Interviewer: The target is a DUF2267 domain-containing protein from Desulfocurvibacter africanus.

Target sequence: MNFSQFVQRVQERSSAPSREASTTAAISVLTTLSERISRGQRLNLSAQLPNELKPPFMTDDRQEGFGVEEFVRRVQGRCGVEHDEAAALSRAVLGTLNEAIAPGEIDDVASELPKEFDSLLSGNA

Starting minibinder: MSLKEKIKKAVGGNPSAYYVALMKARSEVQAEMEKSKGDPKEQKRLKKFLKFLQKIMKIVQQLI

Backbone model:
């Protein structure tokens, strides 16, 4: 899946009004995900993504331990949207991520996350 | 040279990396604004910087 296809799928899975909003959502959600997962998982995901979506994962920052509420709050602030829209964008981007990476890779990501993150991953299509 | 052209030259072939960095910097500025609510002079300075960051971020986003 290339960058344009990824952004288009995010737009199709969400109420984002434009390609620009969908791009902002993709980068914002993936950046927030990168902050919550291990360095090893960051590298694994970046290897399966188009060049434009690798930078969120190319960080040496320590893995943080925040929960799903803080995840959505970060997405909300980064996208400039209301809470429910931030949750919806998070599901749309994570669902598109699942489509873009090899089968079973999303389960490896989920294994690093508290169970409360199922609310963002269960809507994967 | 316009601001957009200067930014295009500075980011080169990696605008996404710059967007991620700017987005994180914006979050830090917003957190500092929250800490300084009792200081109107600092609030004004941070708001001005936040507007600048957002302007640059829009330009960089268009280059992705």
């Amino acid at each position: 899946m290339n960058f344009s296809q990824f952004v288009q799928r995010v737009q199709e899975r969400s109420s984002a009004p434009s390609r620009e909003a969908s791009t902002t959502a993709a980068i914002s959600v993936l950046t927030t995900l990168s902050e919550r997962i291990s360095r090893g998982q960051r590298l694994n995901l970046s290897a399966q993504l188009p060049n434009e979506l690798k930078p969120p994962f190319m960080t040496d920052d320590r893995q943080e331990g925040f929960g799903v509420e803080e995840f959505v709050r970060r997405v909300q602030g980064r996208c400039g949207v209301e809470h429910d829209e931030a949750a919806a964008l998070s599901r749309a981007v994570l669902g598109t991520l699942n489509e873009a990476i090899a089968p079973g890779e999303i389960d490896d990501v989920a294994s690093e996350l508290p169970k409360e993150f199922d609310s963002l991953l269960s809507g994967n299509a | 040279m316009s601001l957009k052209e200067k930014i295009k030259k500075a980011v080169g072939g990696n605008p996404s990396a710059y967007y991620v960095a700017l987005m994180k910097a914006r979050s830090e500025v917003q957190a500092e604004m929250e800490k300084s609510k009792g200081d109107p002079k600092e609030q004004k300075r941070l708001k001005k910087f936040l507007k600048f960051l957002q302007k640059i971020m829009k330009i960089v986003q268009q280059l992705i």

Designer: All structures and binding outcomes here are computer predictions, not measurements.

Interviewer: As a first step, is the binder predicted to do better with leucine in place of Gln61?

Designer: Yes, predicted better, so it becomes the running best. Gln61, in the third helix, touches target Glu20 and hydrogen-bonds to its backbone. Leucine gives up that bond but packs against both Glu20 and Thr23, suggesting that its nonpolar fit is worth more.

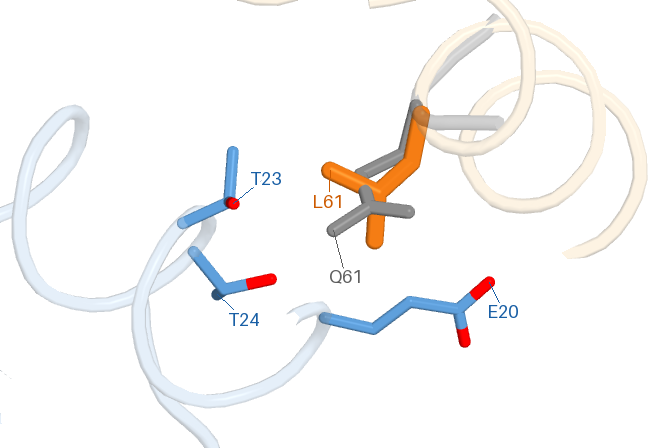
Leucine in place of Gln61, with the old side chain gray, the new one orange, and target Glu20, Thr23 and Thr24 blue. The close-ups each come from a single predicted structure, whose polar contacts are dashed; the text follows the consensus of the predictions, so the two can differ.

Interviewer: What is the expected outcome of arginine in place of Ser16, serine in place of Tyr19 and lysine in place of Gln62?

Designer: Probably greatly diminished binding, with no reliable placement on the target. In the second helix, Ser16 normally hydrogen-bonds to the backbone of target Glu52, and Tyr19 covers target Ile27, while Gln62 hardly participates. Losing that hydrophobic cover may contribute.

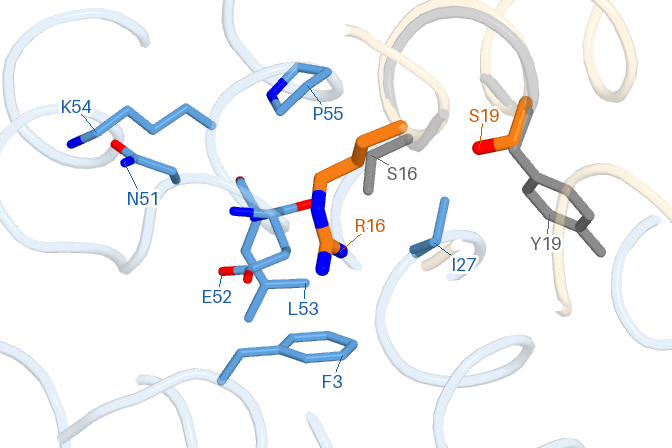
Arg16 and Ser19, overlaid on the earlier pose near target Ile27, Glu52 and Pro55.

Interviewer: What would valine in place of Ser16, tyrosine in place of Gln30 and arginine in place of Ala31 do to binding?

Designer: Probably nothing, so the running best stays. Valine trades serine's hydrogen bond for contact with target Ile27. Farther along the helix, Tyr30 only grazes target Gly77, as glutamine does, and Arg31 approaches the similarly charged target Arg74. Gains and losses may cancel.

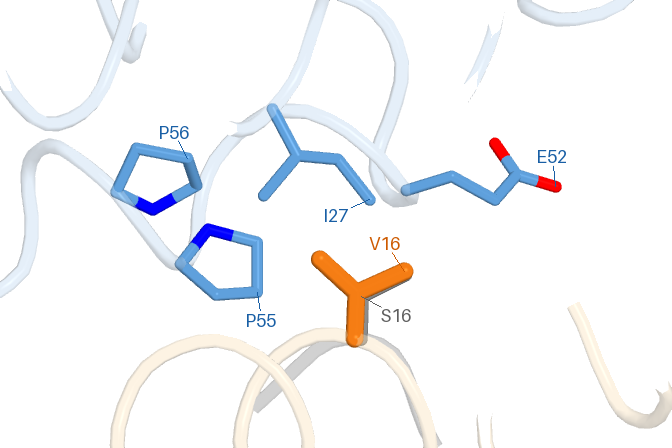
Valine in place of Ser16, beside target Ile27, Glu52 and Pro55.

Interviewer: Are phenylalanine in place of Ala17, tyrosine in place of Leu61 and leucine in place of Ile64 harmful or helpful?

Designer: Very harmful, the model predicts. Phe17 still meets target Pro55, and Tyr61 adds a backbone hydrogen bond to target Glu20. However, Leu64, at the binder's tail, loses isoleucine's packing on target Phe3 and Glu52, and Ser16 loses its hydrogen bond. The bulkier rings may unsettle the fit.

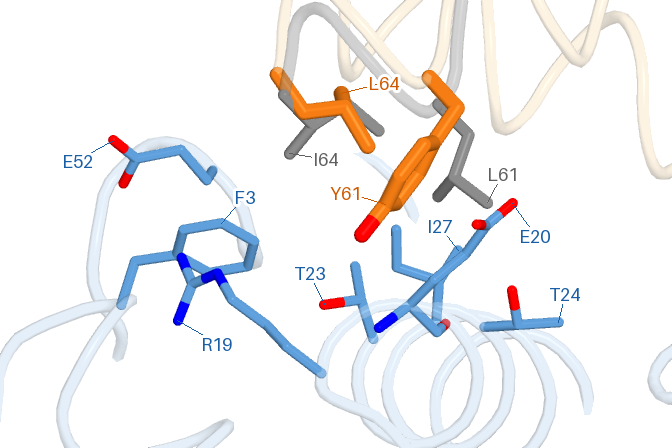
Tyr61 and Leu64, near target Phe3, Glu20, Thr23 and Glu52.

Interviewer: Is a variant with isoleucine in place of both Ser16 and Met23, and methionine in place of Ile64, predicted to bind better?

Designer: No, predicted far worse, without a dependable binding position. Met23 ordinarily lies against target Ser28, Thr31 and Arg78. With the contacts at 16 and 64 also at stake, no single cause stands out.

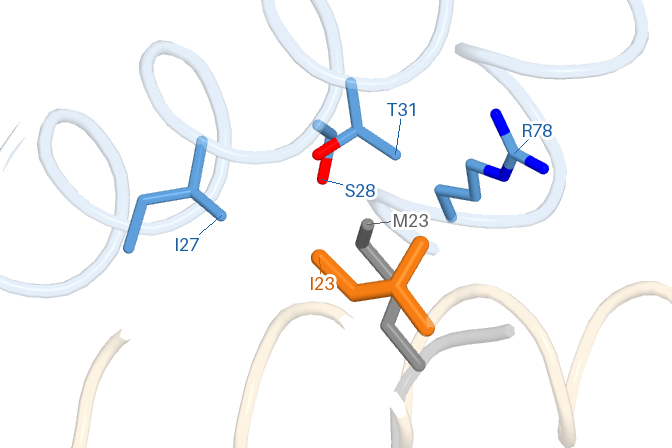
Isoleucine in place of Met23, near target Ser28, Thr31 and Arg78.

Interviewer: What do you expect from isoleucine in place of Asn14, methionine in place of Ala17 and glutamine in place of Leu61?

Designer: Probably much weaker binding; the model cannot settle on an arrangement. Asn14, in a loop, only brushes target Pro55, while Ala17 rests on it. Methionine might crowd that spot, and glutamine undoes the first step's gain.

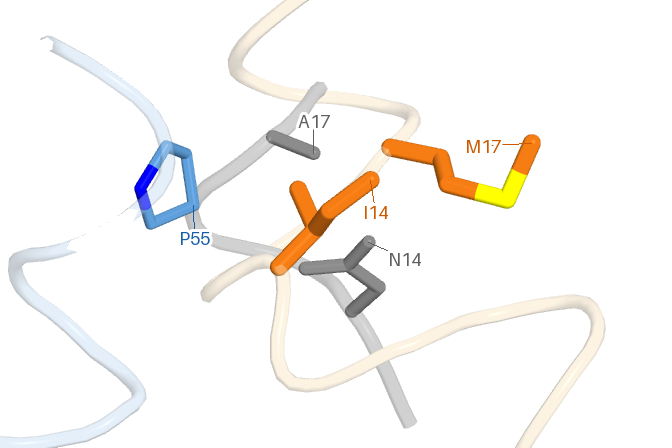
Met17 and Ile14, overlaid on the earlier pose beside target Pro55.

Interviewer: How would binding respond to glutamate in place of Asn14, phenylalanine in place of Met23, and glutamine in place of both Lys24 and Leu61?

Designer: It would probably weaken sharply, again with no trustworthy pose. Neutral glutamine cannot keep Lys24's salt bridge to target Asp61, and a rigid ring may fit poorly where methionine bends, but four simultaneous replacements obscure the cause.

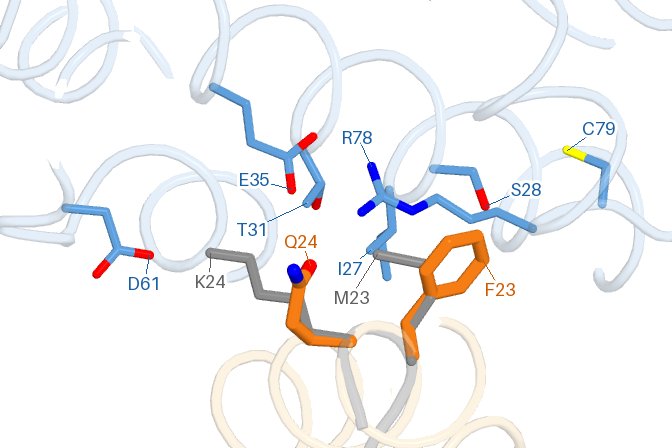
Phe23 and Gln24, overlaid on the earlier pose near target Thr31, Asp61 and Arg78.

Interviewer: Do asparagine in place of Ser16, methionine in place of Leu61 and valine in place of Ile64 help or harm?

Designer: They are predicted to do great harm. Asn16 keeps the hydrogen bond but leaves target Pro55, Met61 retains leucine's partners, and the shorter Val64 touches target Phe3 but no longer Glu52. Such modest changes do not readily explain the drop.

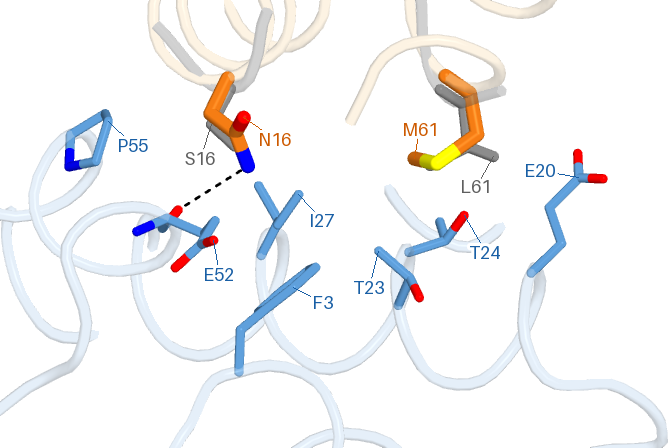
Asn16 and Met61, near target Glu20, Thr23, Glu52 and Pro55.

Interviewer: Is binding predicted to improve with threonine in place of Ser16, alanine in place of Met23, glutamate in place of Gln30 and phenylalanine in place of Ile64?

Designer: No, predicted worse, and the binder sits differently. Thr16 moves to target Glu20, Thr23 and Thr24, Ala23 to target Glu52, and Phe64 to target Thr24, Ile27 and Arg78. These new partners apparently do not make up for the old.

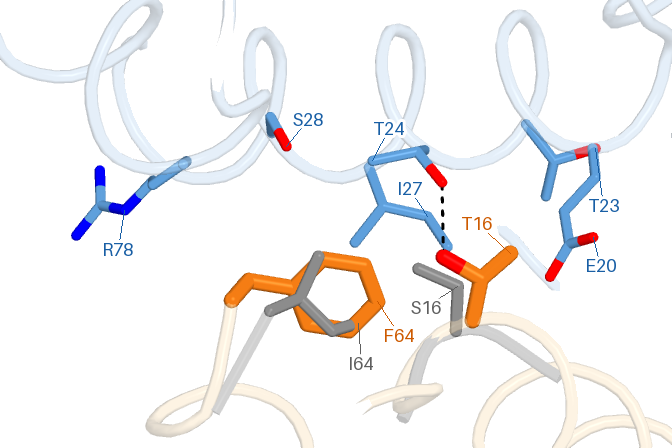
Phe64 and Thr16 near target Thr24, Ile27 and Arg78, with the old binder overlaid on the new pose.

Interviewer: What is the expected outcome of leucine in place of Tyr19, valine in place of Met23 and glutamate in place of Ser27?

Designer: Probably improved binding, and all three enter the running best. Leu19 still covers target Ile27, while Val23 keeps only target Arg78. Where serine scarcely reaches, Glu27 forms salt bridges with target Arg73 and Arg78. Binder Arg26 adds a backbone hydrogen bond to target Cys79, though Lys24 loses its bridge. An acid among arginines is a plausible explanation, but it is not tested alone.

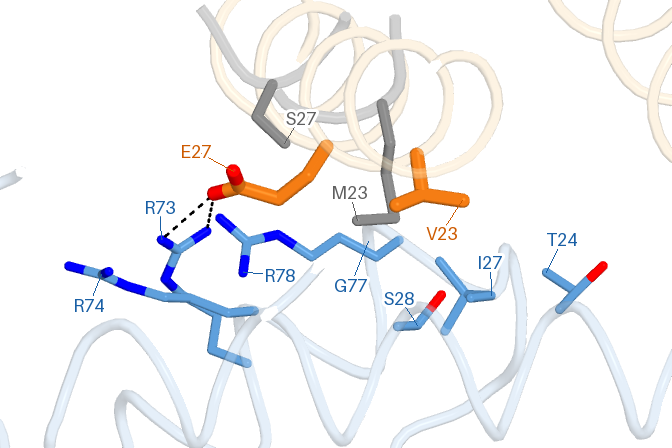
Val23 and Glu27, near target Arg73, Arg74, Gly77 and Arg78.

Interviewer: What would isoleucine in place of Ser16, tyrosine in place of both Leu19 and Gln30, and leucine in place of Arg26 do?

Designer: Probably weaken binding. The binder shifts, taking Leu26 and Tyr30 over to target Glu52. Leucine's side chain cannot reproduce arginine's hydrogen bonds to the backbone of target Arg78 and Cys79, which may help fix the orientation.

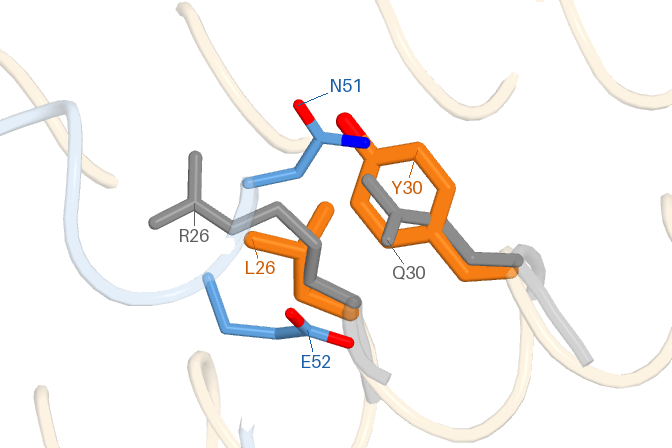
Leu26 and Tyr30 near target Asn51 and Glu52, with the old binder overlaid on the new pose.

Interviewer: Is it harmful or helpful to put methionine in place of Val23, arginine in place of Gln30, lysine in place of Glu34 and leucine in place of Ile64?

Designer: Harmful, by prediction. Met23 regains target Ser28, Arg30 hydrogen-bonds to target Gly77, and Leu64 keeps isoleucine's partners, but Arg26 loses its bond to target Cys79. Although Lys34 makes no lasting contact, extra positive charge may be unwelcome near the target's arginines.

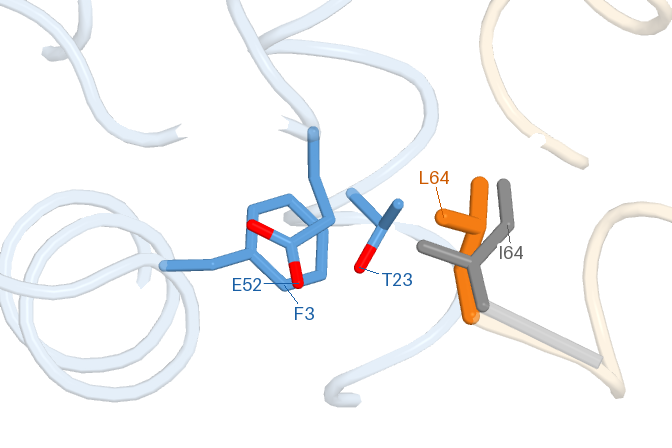
Leucine in place of Ile64, beside target Phe3, Thr23 and Glu52.

Interviewer: Is the variant with valine in place of Ser16, methionine in place of Arg26 and tyrosine in place of Gln30 predicted to be better?

Designer: No, predicted far worse. Val16 and Tyr30 both pack against the target, but Met26 makes only glancing contact, and Ile64 loses target Thr23 and Glu52. Since the third step tolerates Val16 and Tyr30, losing arginine's hydrogen bonds is the likeliest cause.

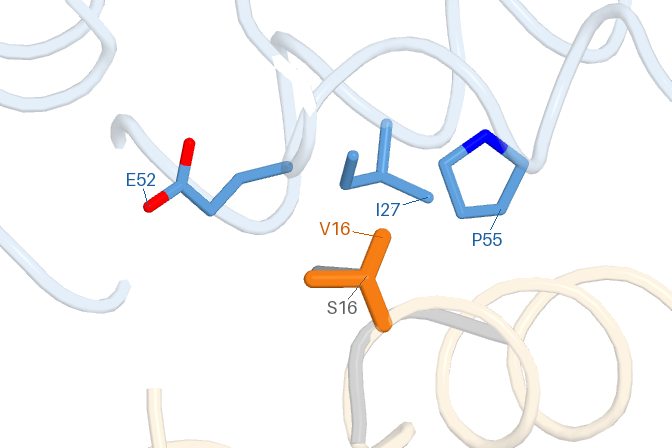
Valine in place of Ser16, near target Ile27, Glu52 and Pro55.

Interviewer: What do you expect from isoleucine in place of Ser16, leucine in place of Arg26 and tyrosine in place of Leu61?

Designer: Probably greatly diminished binding. The binder rearranges, with Ile16 on target Thr24 and Arg78, and Tyr61 on target Ile27, Pro55 and Pro56. Leu26 hardly touches anything, again consistent with arginine serving as an anchor.

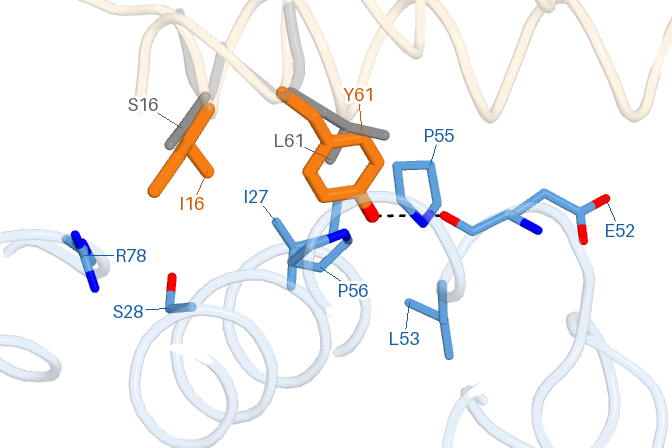
Tyr61 and Ile16 near target Ile27, Pro55 and Arg78, with the old binder overlaid on the new pose.

Interviewer: What would threonine in place of Val29 do to binding strength?

Designer: Probably nothing, and valine stays. The two are similar in shape, and neither makes lasting contact with the target from this second-helix position.

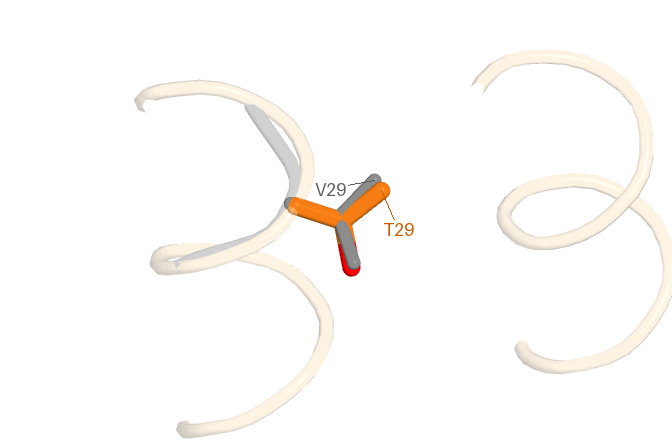
Threonine in place of Val29, with no target residue near enough to draw.

Interviewer: Are arginine in place of Leu19, alanine in place of Val23 and valine in place of Leu61 harmful or helpful?

Designer: Predicted to be very harmful, leaving no credible placement. A charge replaces the hydrophobic partner of target Ile27, while two other packing side chains shrink. Any of these could matter.

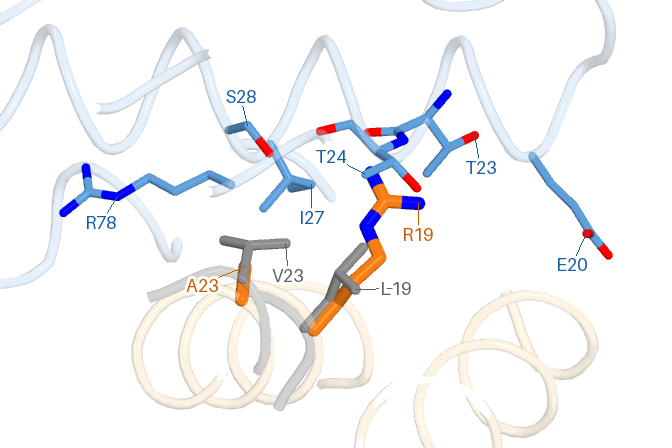
Ala23 and Arg19, overlaid on the earlier pose near target Thr24, Ile27 and Arg78.

Interviewer: Is binding predicted to be better with isoleucine in place of Val20, alanine in place of Glu28, tyrosine in place of Gln30 and arginine in place of Ala31?

Designer: Yes, predicted better, and all four join the running best. Ile20 keeps valine's contacts with target Pro55 and Pro56, and position 28 remains out of contact. Tyr30 extends from target Gly77 to Gly80; glycines leave room for a flat ring. Arg31 gains a salt bridge to target Glu70, despite nearby Arg73 and Arg74. These gains may outweigh a few lost contacts, though no replacement earns the credit alone.

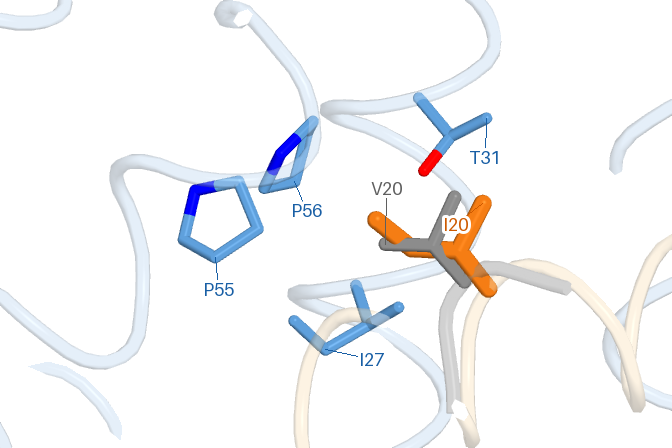
Isoleucine in place of Val20, near target Ile27, Pro55 and Pro56.

Interviewer: What is the expected outcome of valine in place of Ser16 by itself?

Designer: Probably unchanged binding, so serine stays. Valine gives up the hydrogen bond but packs on target Ile27, Glu52 and Pro55. Elsewhere, Glu34 gains a salt bridge and Ile64 loses some packing. That hydrogen bond therefore seems dispensable here.

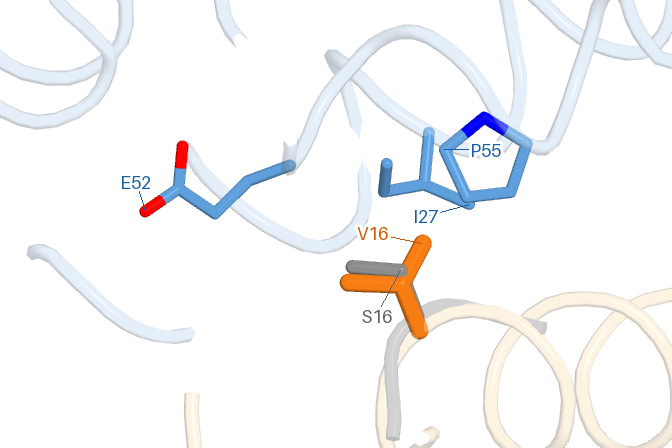
Valine in place of Ser16, with target Ile27, Glu52 and Pro55.

Interviewer: Which design comes out best overall?

Designer: The one combining the first, tenth and seventeenth steps, predicted to bind far better than the start, with a confidently modelled interface.

Final sequence: MSLKEKIKKAVGGNPSAYLIALVKAREAVYREMEKSKGDPKEQKRLKKFLKFLQKIMKIVLQLI

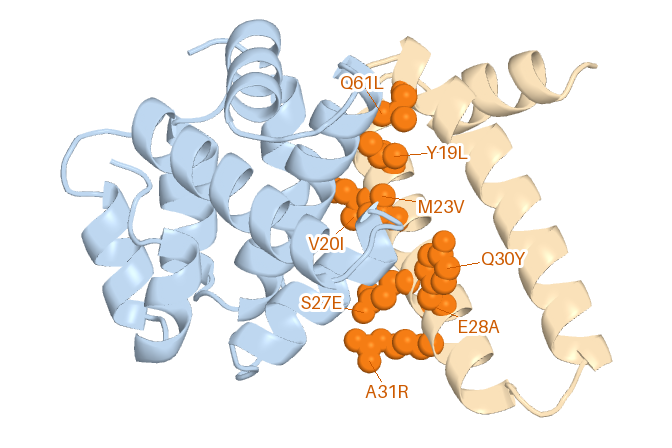
The final complex, with the target pale blue, the binder pale orange, and side chains that differ from the start as orange spheres.

Interviewer: What does this target want from a binder?

Designer: The predictions favor aliphatic packing in one region: Leu19 on target Ile27, Ile20 on target Pro55 and Pro56, Leu61 on target Glu20 and Thr23, and Ile64 on target Phe3, Thr23 and Glu52. Position 16 accepts serine or valine.

Around the target's arginine-rich helix, they favor Arg26 bonding to the backbone of Arg78 and Cys79, Val23 and Glu27 against Arg78, Tyr30 over the glycines, and Arg31 reaching Glu70. Lys24 pairs with target Glu35.

They argue against nonpolar replacements for Arg26, serine or arginine at 19, bulk at 17, and exchanging Leu61 or Ile64. Most of these preferences come from grouped replacements; only leucine at 61 shows a predicted gain on its own.